Designing an antibody Fv against a Flavobacteriales endonuclease

The target is an endonuclease from Flavobacteriales: MATVYIIYSDSIDTFYIGSCISFEARIMEHNLCKYPHAFTRRAKDWKPFLKIDNLDLCLARKIERHLKNMKSRKYLQNLKKYPEISQRLIARYQAEVFR

The starting Fv, numbered sequentially along each chain, is: VH: EVQLVQSGAEVKKPGSSVKVSCKASGGTFSNDFISWVRQAPGQGLEWMGVIDAYFGMENYAQKFQGRVTITADESTSTAYMELSSLRSEDTAVYYCARIPATTEAYDYWGQGTLVTVSS VL: NFMLTQPHSVSESPGKTVTISCTRSSGDIEDHDVQWYQQRPGSAPTTVIYEYSKRPSGVPDRFSGSIDSSSNSASLTISGLKTEDEADYYCQSGGDVGSDDVFGGGTKLTVL

Structure prediction before any mutation:
Amino acid sequence: MATVYIIYSDSIDTFYIGSCISFEARIMEHNLCKYPHAFTRRAKDWKPFLKIDNLDLCLARKIERHLKNMKSRKYLQNLKKYPEISQRLIARYQAEVFR
Amino acid sequence: EVQLVQSGAEVKKPGSSVKVSCKASGGTFSNDFISWVRQAPGQGLEWMGVIDAYFGMENYAQKFQGRVTITADESTSTAYMELSSLRSEDTAVYYCARIPATTEAYDYWGQGTLVTVSS
Amino acid sequence: NFMLTQPHSVSESPGKTVTISCTRSSGDIEDHDVQWYQQRPGSAPTTVIYEYSKRPSGVPDRFSGSIDSSSNSASLTISGLKTEDEADYYCQSGGDVGSDDVFGGGTKLTVL
């Protein structure tokens, strides 16, 4: 089971979107700068904004790509505000996975 | 094969609006993003915005915020870009381009729509 | 926002190699994928490189892309130049969430 996550840094006023198997370990690793070449090296105060849990790995990667391609603060805020958006996103890409 | 077919050229007066269409064939919008990019005569490419056609959610370039409206109709696989309060500097070829959900590349471009703004 | 700076023009002979640079003014080149587009006169752009160095199907392997973090730049390299490569070339990249996508100013390649 996988998680798509969105984290936010107050210090650089920026979001990051990723996917993982263990969210708690992954956010800690970002804040400890365990990925010195990753986008997230830019800050040490990453905090959870939203996560979408219990995904098949293939589905999680499609959703992660979708969110990265949109690059919209408004979209990410809506995703947090309206849980039905994530449900529709899952359904959209679940149908694609089974094709 | 996906193809993007845009509406025809338009001549507009300053202060008016233009709405350009971009119809996809050979696929659907439901898994794709549509970006709009313009090119003034003799100039480079300029990004205007993008839409997720499935949700109807958009992101606009700062320069065009408040003047551009990008919409999509998933049932007809057609995206639209409307630019209001036109000025002569808005004279350009307007392109739509697709970003498939599986990549970050613009993989197909429309043929372009020339919009001429003249008094 | 940021700028992507390209040389205005480059030229080289058939069979030779040309490199077109794309320098990012702020933020790191390695944080935001770079695409390259070819535009022949009177035509819509087409993608020749995406995600720094990947080629779409149908694009010859003589087209290659790279980045250099120390100069904060990306490069398009075209080897074995052919007259059909004569076109305008644009780099494109994005920024942090909420930022615009940005195109470079474009480079006119002349094959003499």

All structures and binding outcomes here are computed predictions, and none comes from an assay.

Round 1. The swaps VH D52L, Y54F and N59P come out behind the starting design, the initial reference, in the prediction. Leucine cannot keep the aspartate's hydrogen bond to target H66 or salt bridge to target R92, and proline lacks the amide that bonds to the backbone of target K71. These are plausible costs, but the variant has no reliable pose in which to check them.

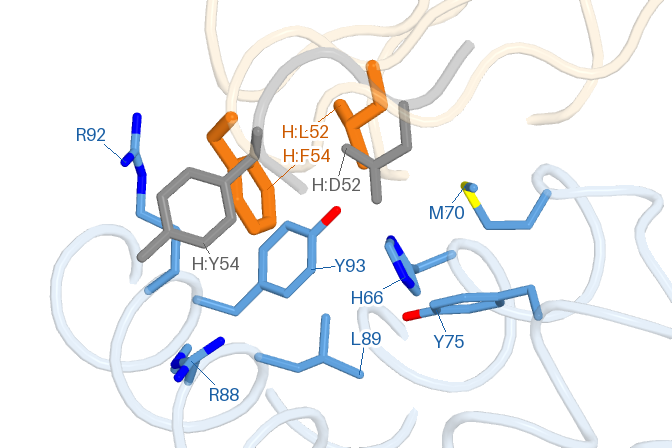
VH D52L and Y54F, with old side chains in gray, new ones in orange, and target residues including H66, Y75 and R92 in blue. The close-ups each come from a single predicted structure, whose polar contacts are dashed; a bond that most other predictions lack is treated as absent in the text.

Round 2. VH D52H and Y54Q with VL V97F are computed to be unfavorable. In the reference, both VH residues contact target R92, while VL V97 nestles among target F15, K71, S72, R73 and L76. Lost charge or crowding by phenylalanine could be responsible, though the variant's placement is too uncertain to tell.

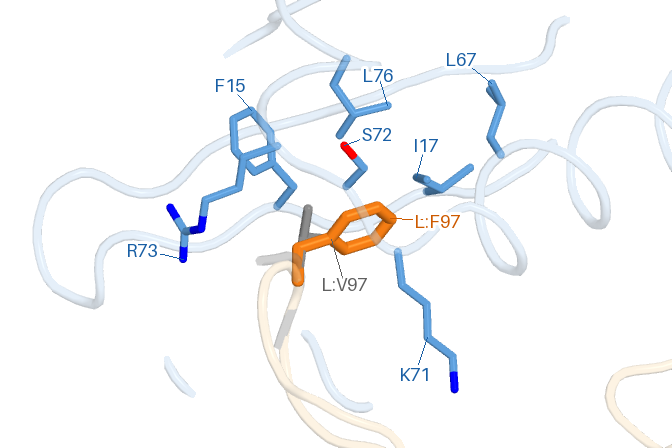
VL V97F with target F15, I17, K71, R73 and L76.

Round 3. Combining VH S30D and E58R with VL D31E is predicted to impair binding. VL D31 lies against target F39 and pairs with target R41, whereas the longer glutamate hydrogen-bonds to target Y16. VL D28 and E30 lose their bridges to that arginine too, and VH position 30 loses its backbone bond to target R92. VH R58 adds little contact. Preserving charge may not suffice when the geometry shifts.

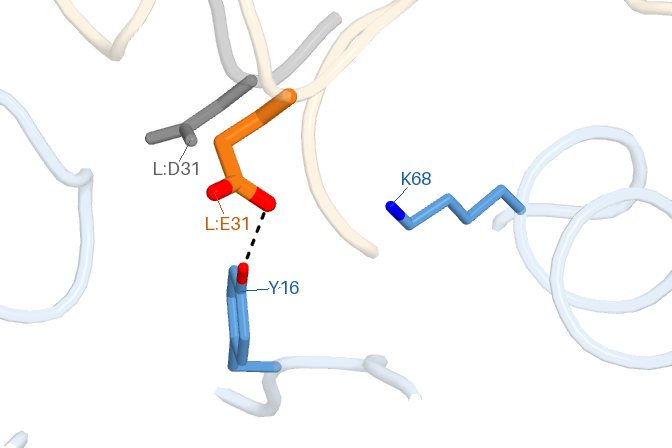
VL D31E with target Y16 and K68, the old binder laid onto the new pose.

Round 4. VH F55K and M57K with VL G98D fall behind in the prediction. The original VH side chains cover target Y75, N78, I85, R88 and L89. Lysines would probably sit poorly on this partly hydrophobic, partly basic surface, but no dependable pose supports that reading.

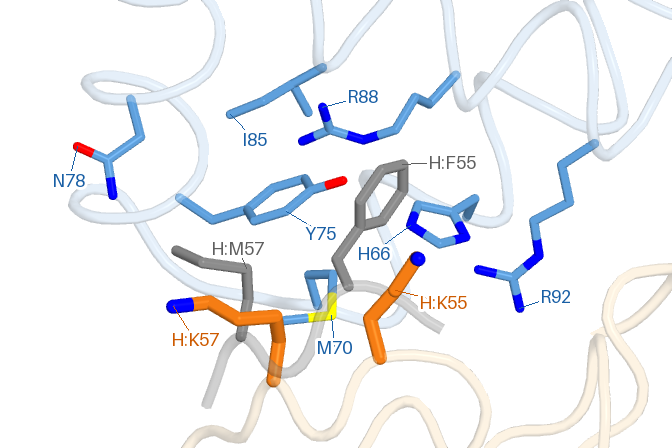
VH F55K and M57K with target Y75, N78, I85 and R88.

Round 5. For VH Y54D and E104Y with VL G98Y, the computed effect is unfavorable. The swaps remove a ring resting on target R92, an acid paired with target R65, and a glycine whose backbone bonds to target K71. The model settles on no clear arrangement, leaving the cause open.

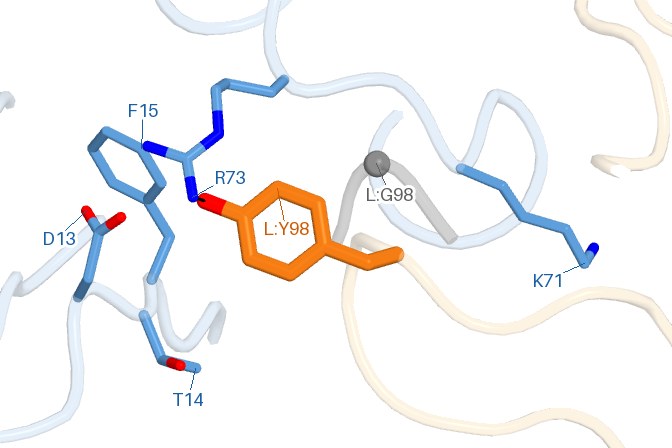
VL G98Y with target T14, F15, K71 and R73.

Round 6. VH N31D and E104P with VL D101N are predicted to improve binding, and this design becomes the reference. VH position 31 goes from glancing contact to a salt bridge with target R99, despite the like charge of target E96 nearby. VH P104 rests against target R65 in place of a salt bridge, and VL position 101 makes no lasting contact either way. The new bridge or a stiffer CDR-H3 may help, but no swap is isolated.

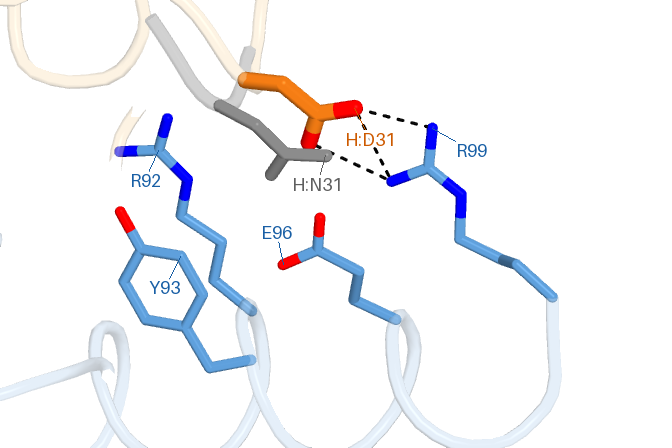
VH N31D with target R92, Y93, E96 and R99.

Round 7. VL G94D, D96Q and V97M come out behind the new reference in the prediction. VL D94 gains a salt bridge to target K71, but VL Q96 gives up one to target R42, along with packing against target T14 and F39. Methionine reaches target I17 yet loses valine's backbone bond to target R73. The losses seem to outweigh the gains.

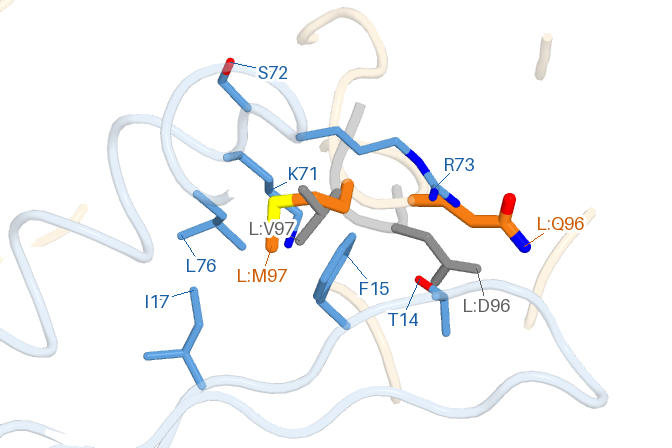
VL V97M and D96Q with target T14, F15, I17, K71 and R73.

Round 8. VH F55S alone leaves predicted binding about the same, and the reference stands. Serine abandons the ring's contacts with target R88 and L89, and VH D52 loses its hydrogen bonds to target H66 and Y75. The contacts would suggest a penalty, so they do not explain this tolerance.

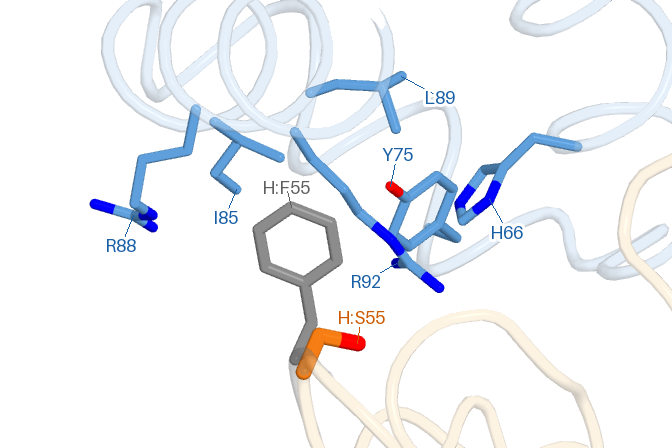
VH F55S with target H66, Y75, I85, R88 and L89.

Round 9. VH I99T alone is computed to be favorable and enters the reference. Isoleucine only grazes target N69, and threonine has no persistent contact, so the benefit is probably indirect. Neighboring VH A101 moves from target Y93 to H66, VH T102 meets target K62, and VH E58 pairs with target K74, while hydrogen bonds to target N69 and M70 are lost. The smaller residue may let CDR-H3 settle differently.

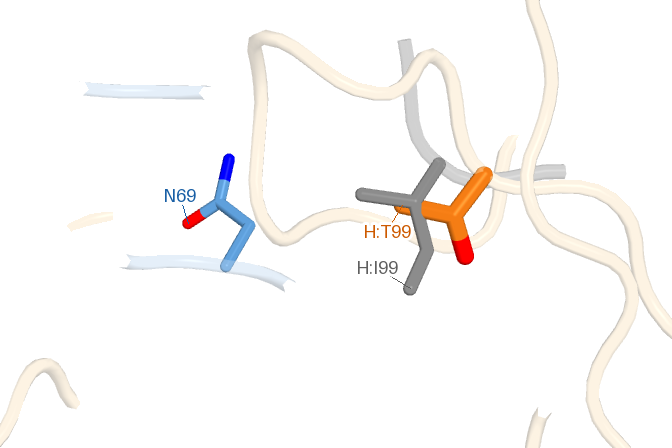
VH I99T with target N69.

Round 10. With VH A101P, the prediction is essentially unchanged, and the swap is not kept. Proline preserves alanine's packing against target H66 and backbone bond to target N69, although VH T103 loses its own bond to that asparagine. The loop appears to accommodate the ring without profiting from it.

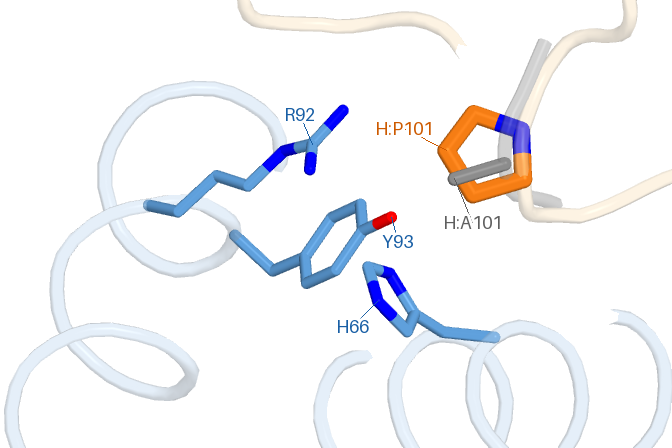
VH A101P with target H66, R92 and Y93.

Round 11. VH F55S with VL D28S and G98D is predicted to impair binding. VL D98 keeps the backbone bond to target K71 and adds a salt bridge to target R73. However, VL S28 reduces the bridge with target R41 to a hydrogen bond, and VH S55 leaves the patch around target Y75 and I85. Since VH F55S was neutral on an earlier reference, the missing VL charge is a reasonable but unproven suspect.

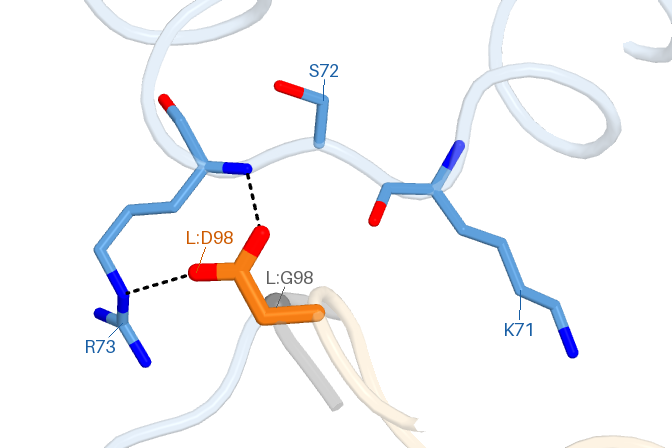
VL G98D with target K71, S72 and R73.

Round 12. VH D52A with VL G94R and V97T comes out far behind in the prediction. Alanine cannot supply the aspartate's hydrogen bonds to target H66 and Y75, arginine would bring positive charge near target K71, and threonine would put a hydroxyl by target F15. Each is only a possible cost, since the variant cannot be placed with confidence.

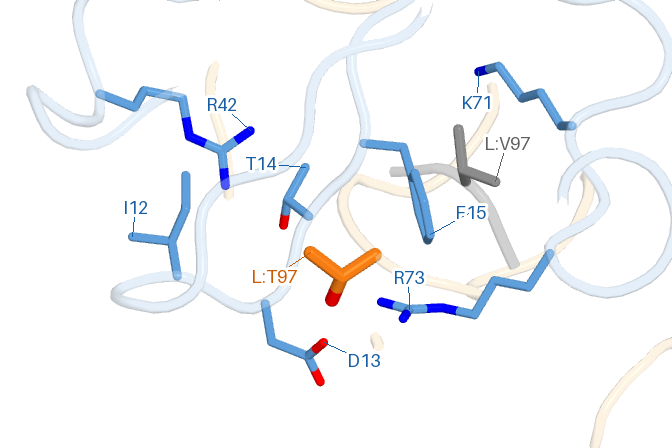
VL V97T with target T14, F15, K71 and R73, the variant laid onto the earlier design's pose.

Round 13. VH T102D with VL D96T and V97E is computed to be strongly unfavorable. The new acids form salt bridges with target K62 and R73, respectively. In exchange, VH position 102 loses its packing and its backbone bond to target R65, VL position 96 its bridge to target R42, and VL position 97 its backbone bond to target R73. Added charge pairs apparently cannot replace a close fit.

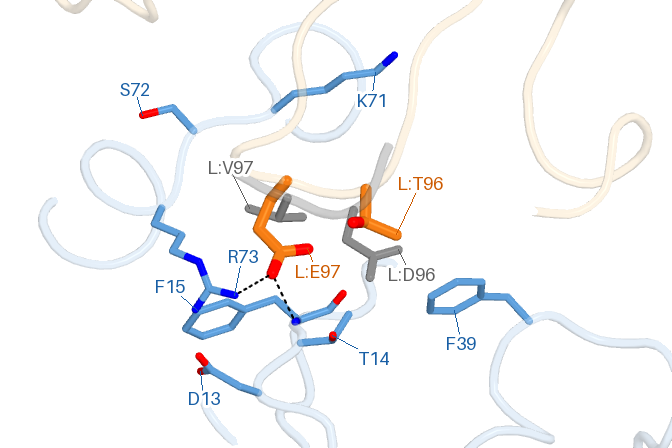
VL V97E and D96T with target T14, F15, F39, K71 and R73.

Round 14. VH F33L, M57F and A101P come out about level in the prediction, so the reference is retained. Leucine keeps the contacts with target H66, N69 and M70, and phenylalanine those with target Y75, N78 and I85, suggesting that both sites accept other hydrophobic shapes. VH position 101 shifts from target H66 to K62 and Y93, with mixed gains and losses elsewhere.

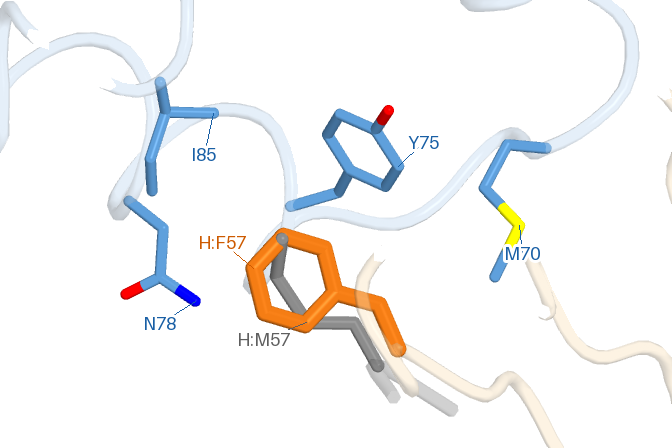
VH M57F with target M70, Y75, N78 and I85.

Round 15. VH F33L with VL G95D and G98D comes out ahead in the prediction and becomes the reference. Leucine again covers target H66, N69 and M70, both aspartates retain backbone bonds to target K71, and VL D98 adds packing and a salt bridge with target R73. That bridge may contribute, but VL G98D also appears in the setbacks of rounds 4 and 11, so the credit belongs to the combination.

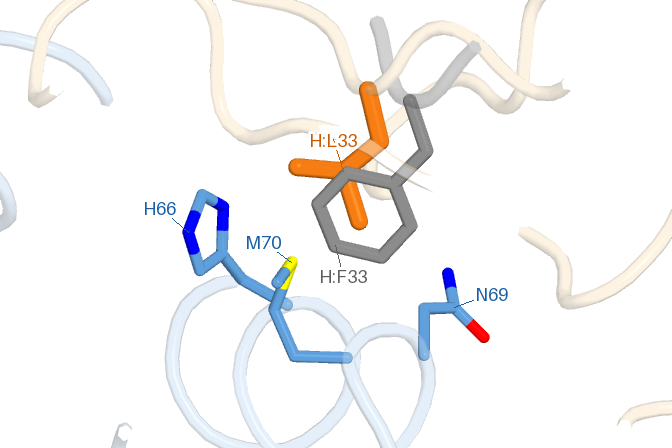
VH F33L with target H66, N69 and M70.

The best design carries VH N31D, F33L, I99T and E104P with VL G95D, G98D and D101N. It comes out far ahead of the start in the prediction, and its interface is modelled with moderate confidence.

Its sequence is: VH: EVQLVQSGAEVKKPGSSVKVSCKASGGTFSDDLISWVRQAPGQGLEWMGVIDAYFGMENYAQKFQGRVTITADESTSTAYMELSSLRSEDTAVYYCARTPATTPAYDYWGQGTLVTVSS VL: NFMLTQPHSVSESPGKTVTISCTRSSGDIEDHDVQWYQQRPGSAPTTVIYEYSKRPSGVPDRFSGSIDSSSNSASLTISGLKTEDEADYYCQSGDDVDSDNVFGGGTKLTVL

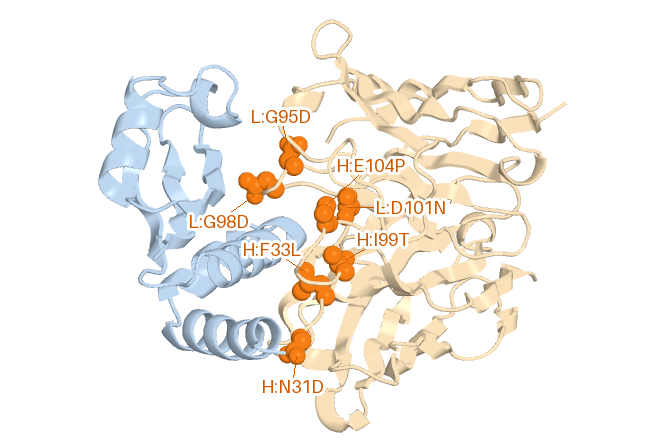
The whole final complex, with the target in pale blue, the binder in pale orange and side chains that differ from the start as orange spheres.

Against this basic surface, the predictions favor well-placed acids around hydrophobic contacts. VL D28, E30 and D31 meet the target's R41 and R42 patch, while VL D33, D96 and D98 pair with target R65, K68 and R73, respectively. VH D31 and D52 engage target R92, and VH D52 also hydrogen-bonds to target H66 and Y75. Nonpolar side chains suit VH position 33 against target M70, VH position 57 against target Y75 and I85, and VL position 97 against target F15 and L76. Threonine is preferred to isoleucine at VH position 99, whereas the ring of VH F55 appears dispensable.

The predictions argue against replacing VH D52 or Y54, or VL D96 or V97: every such variant falls behind, although each carries other swaps too. With the same caveat, they disfavor adding lysine or arginine near this surface and disturbing the CDR-L1 acids. New acids look most promising where they leave existing packing and backbone hydrogen bonds intact.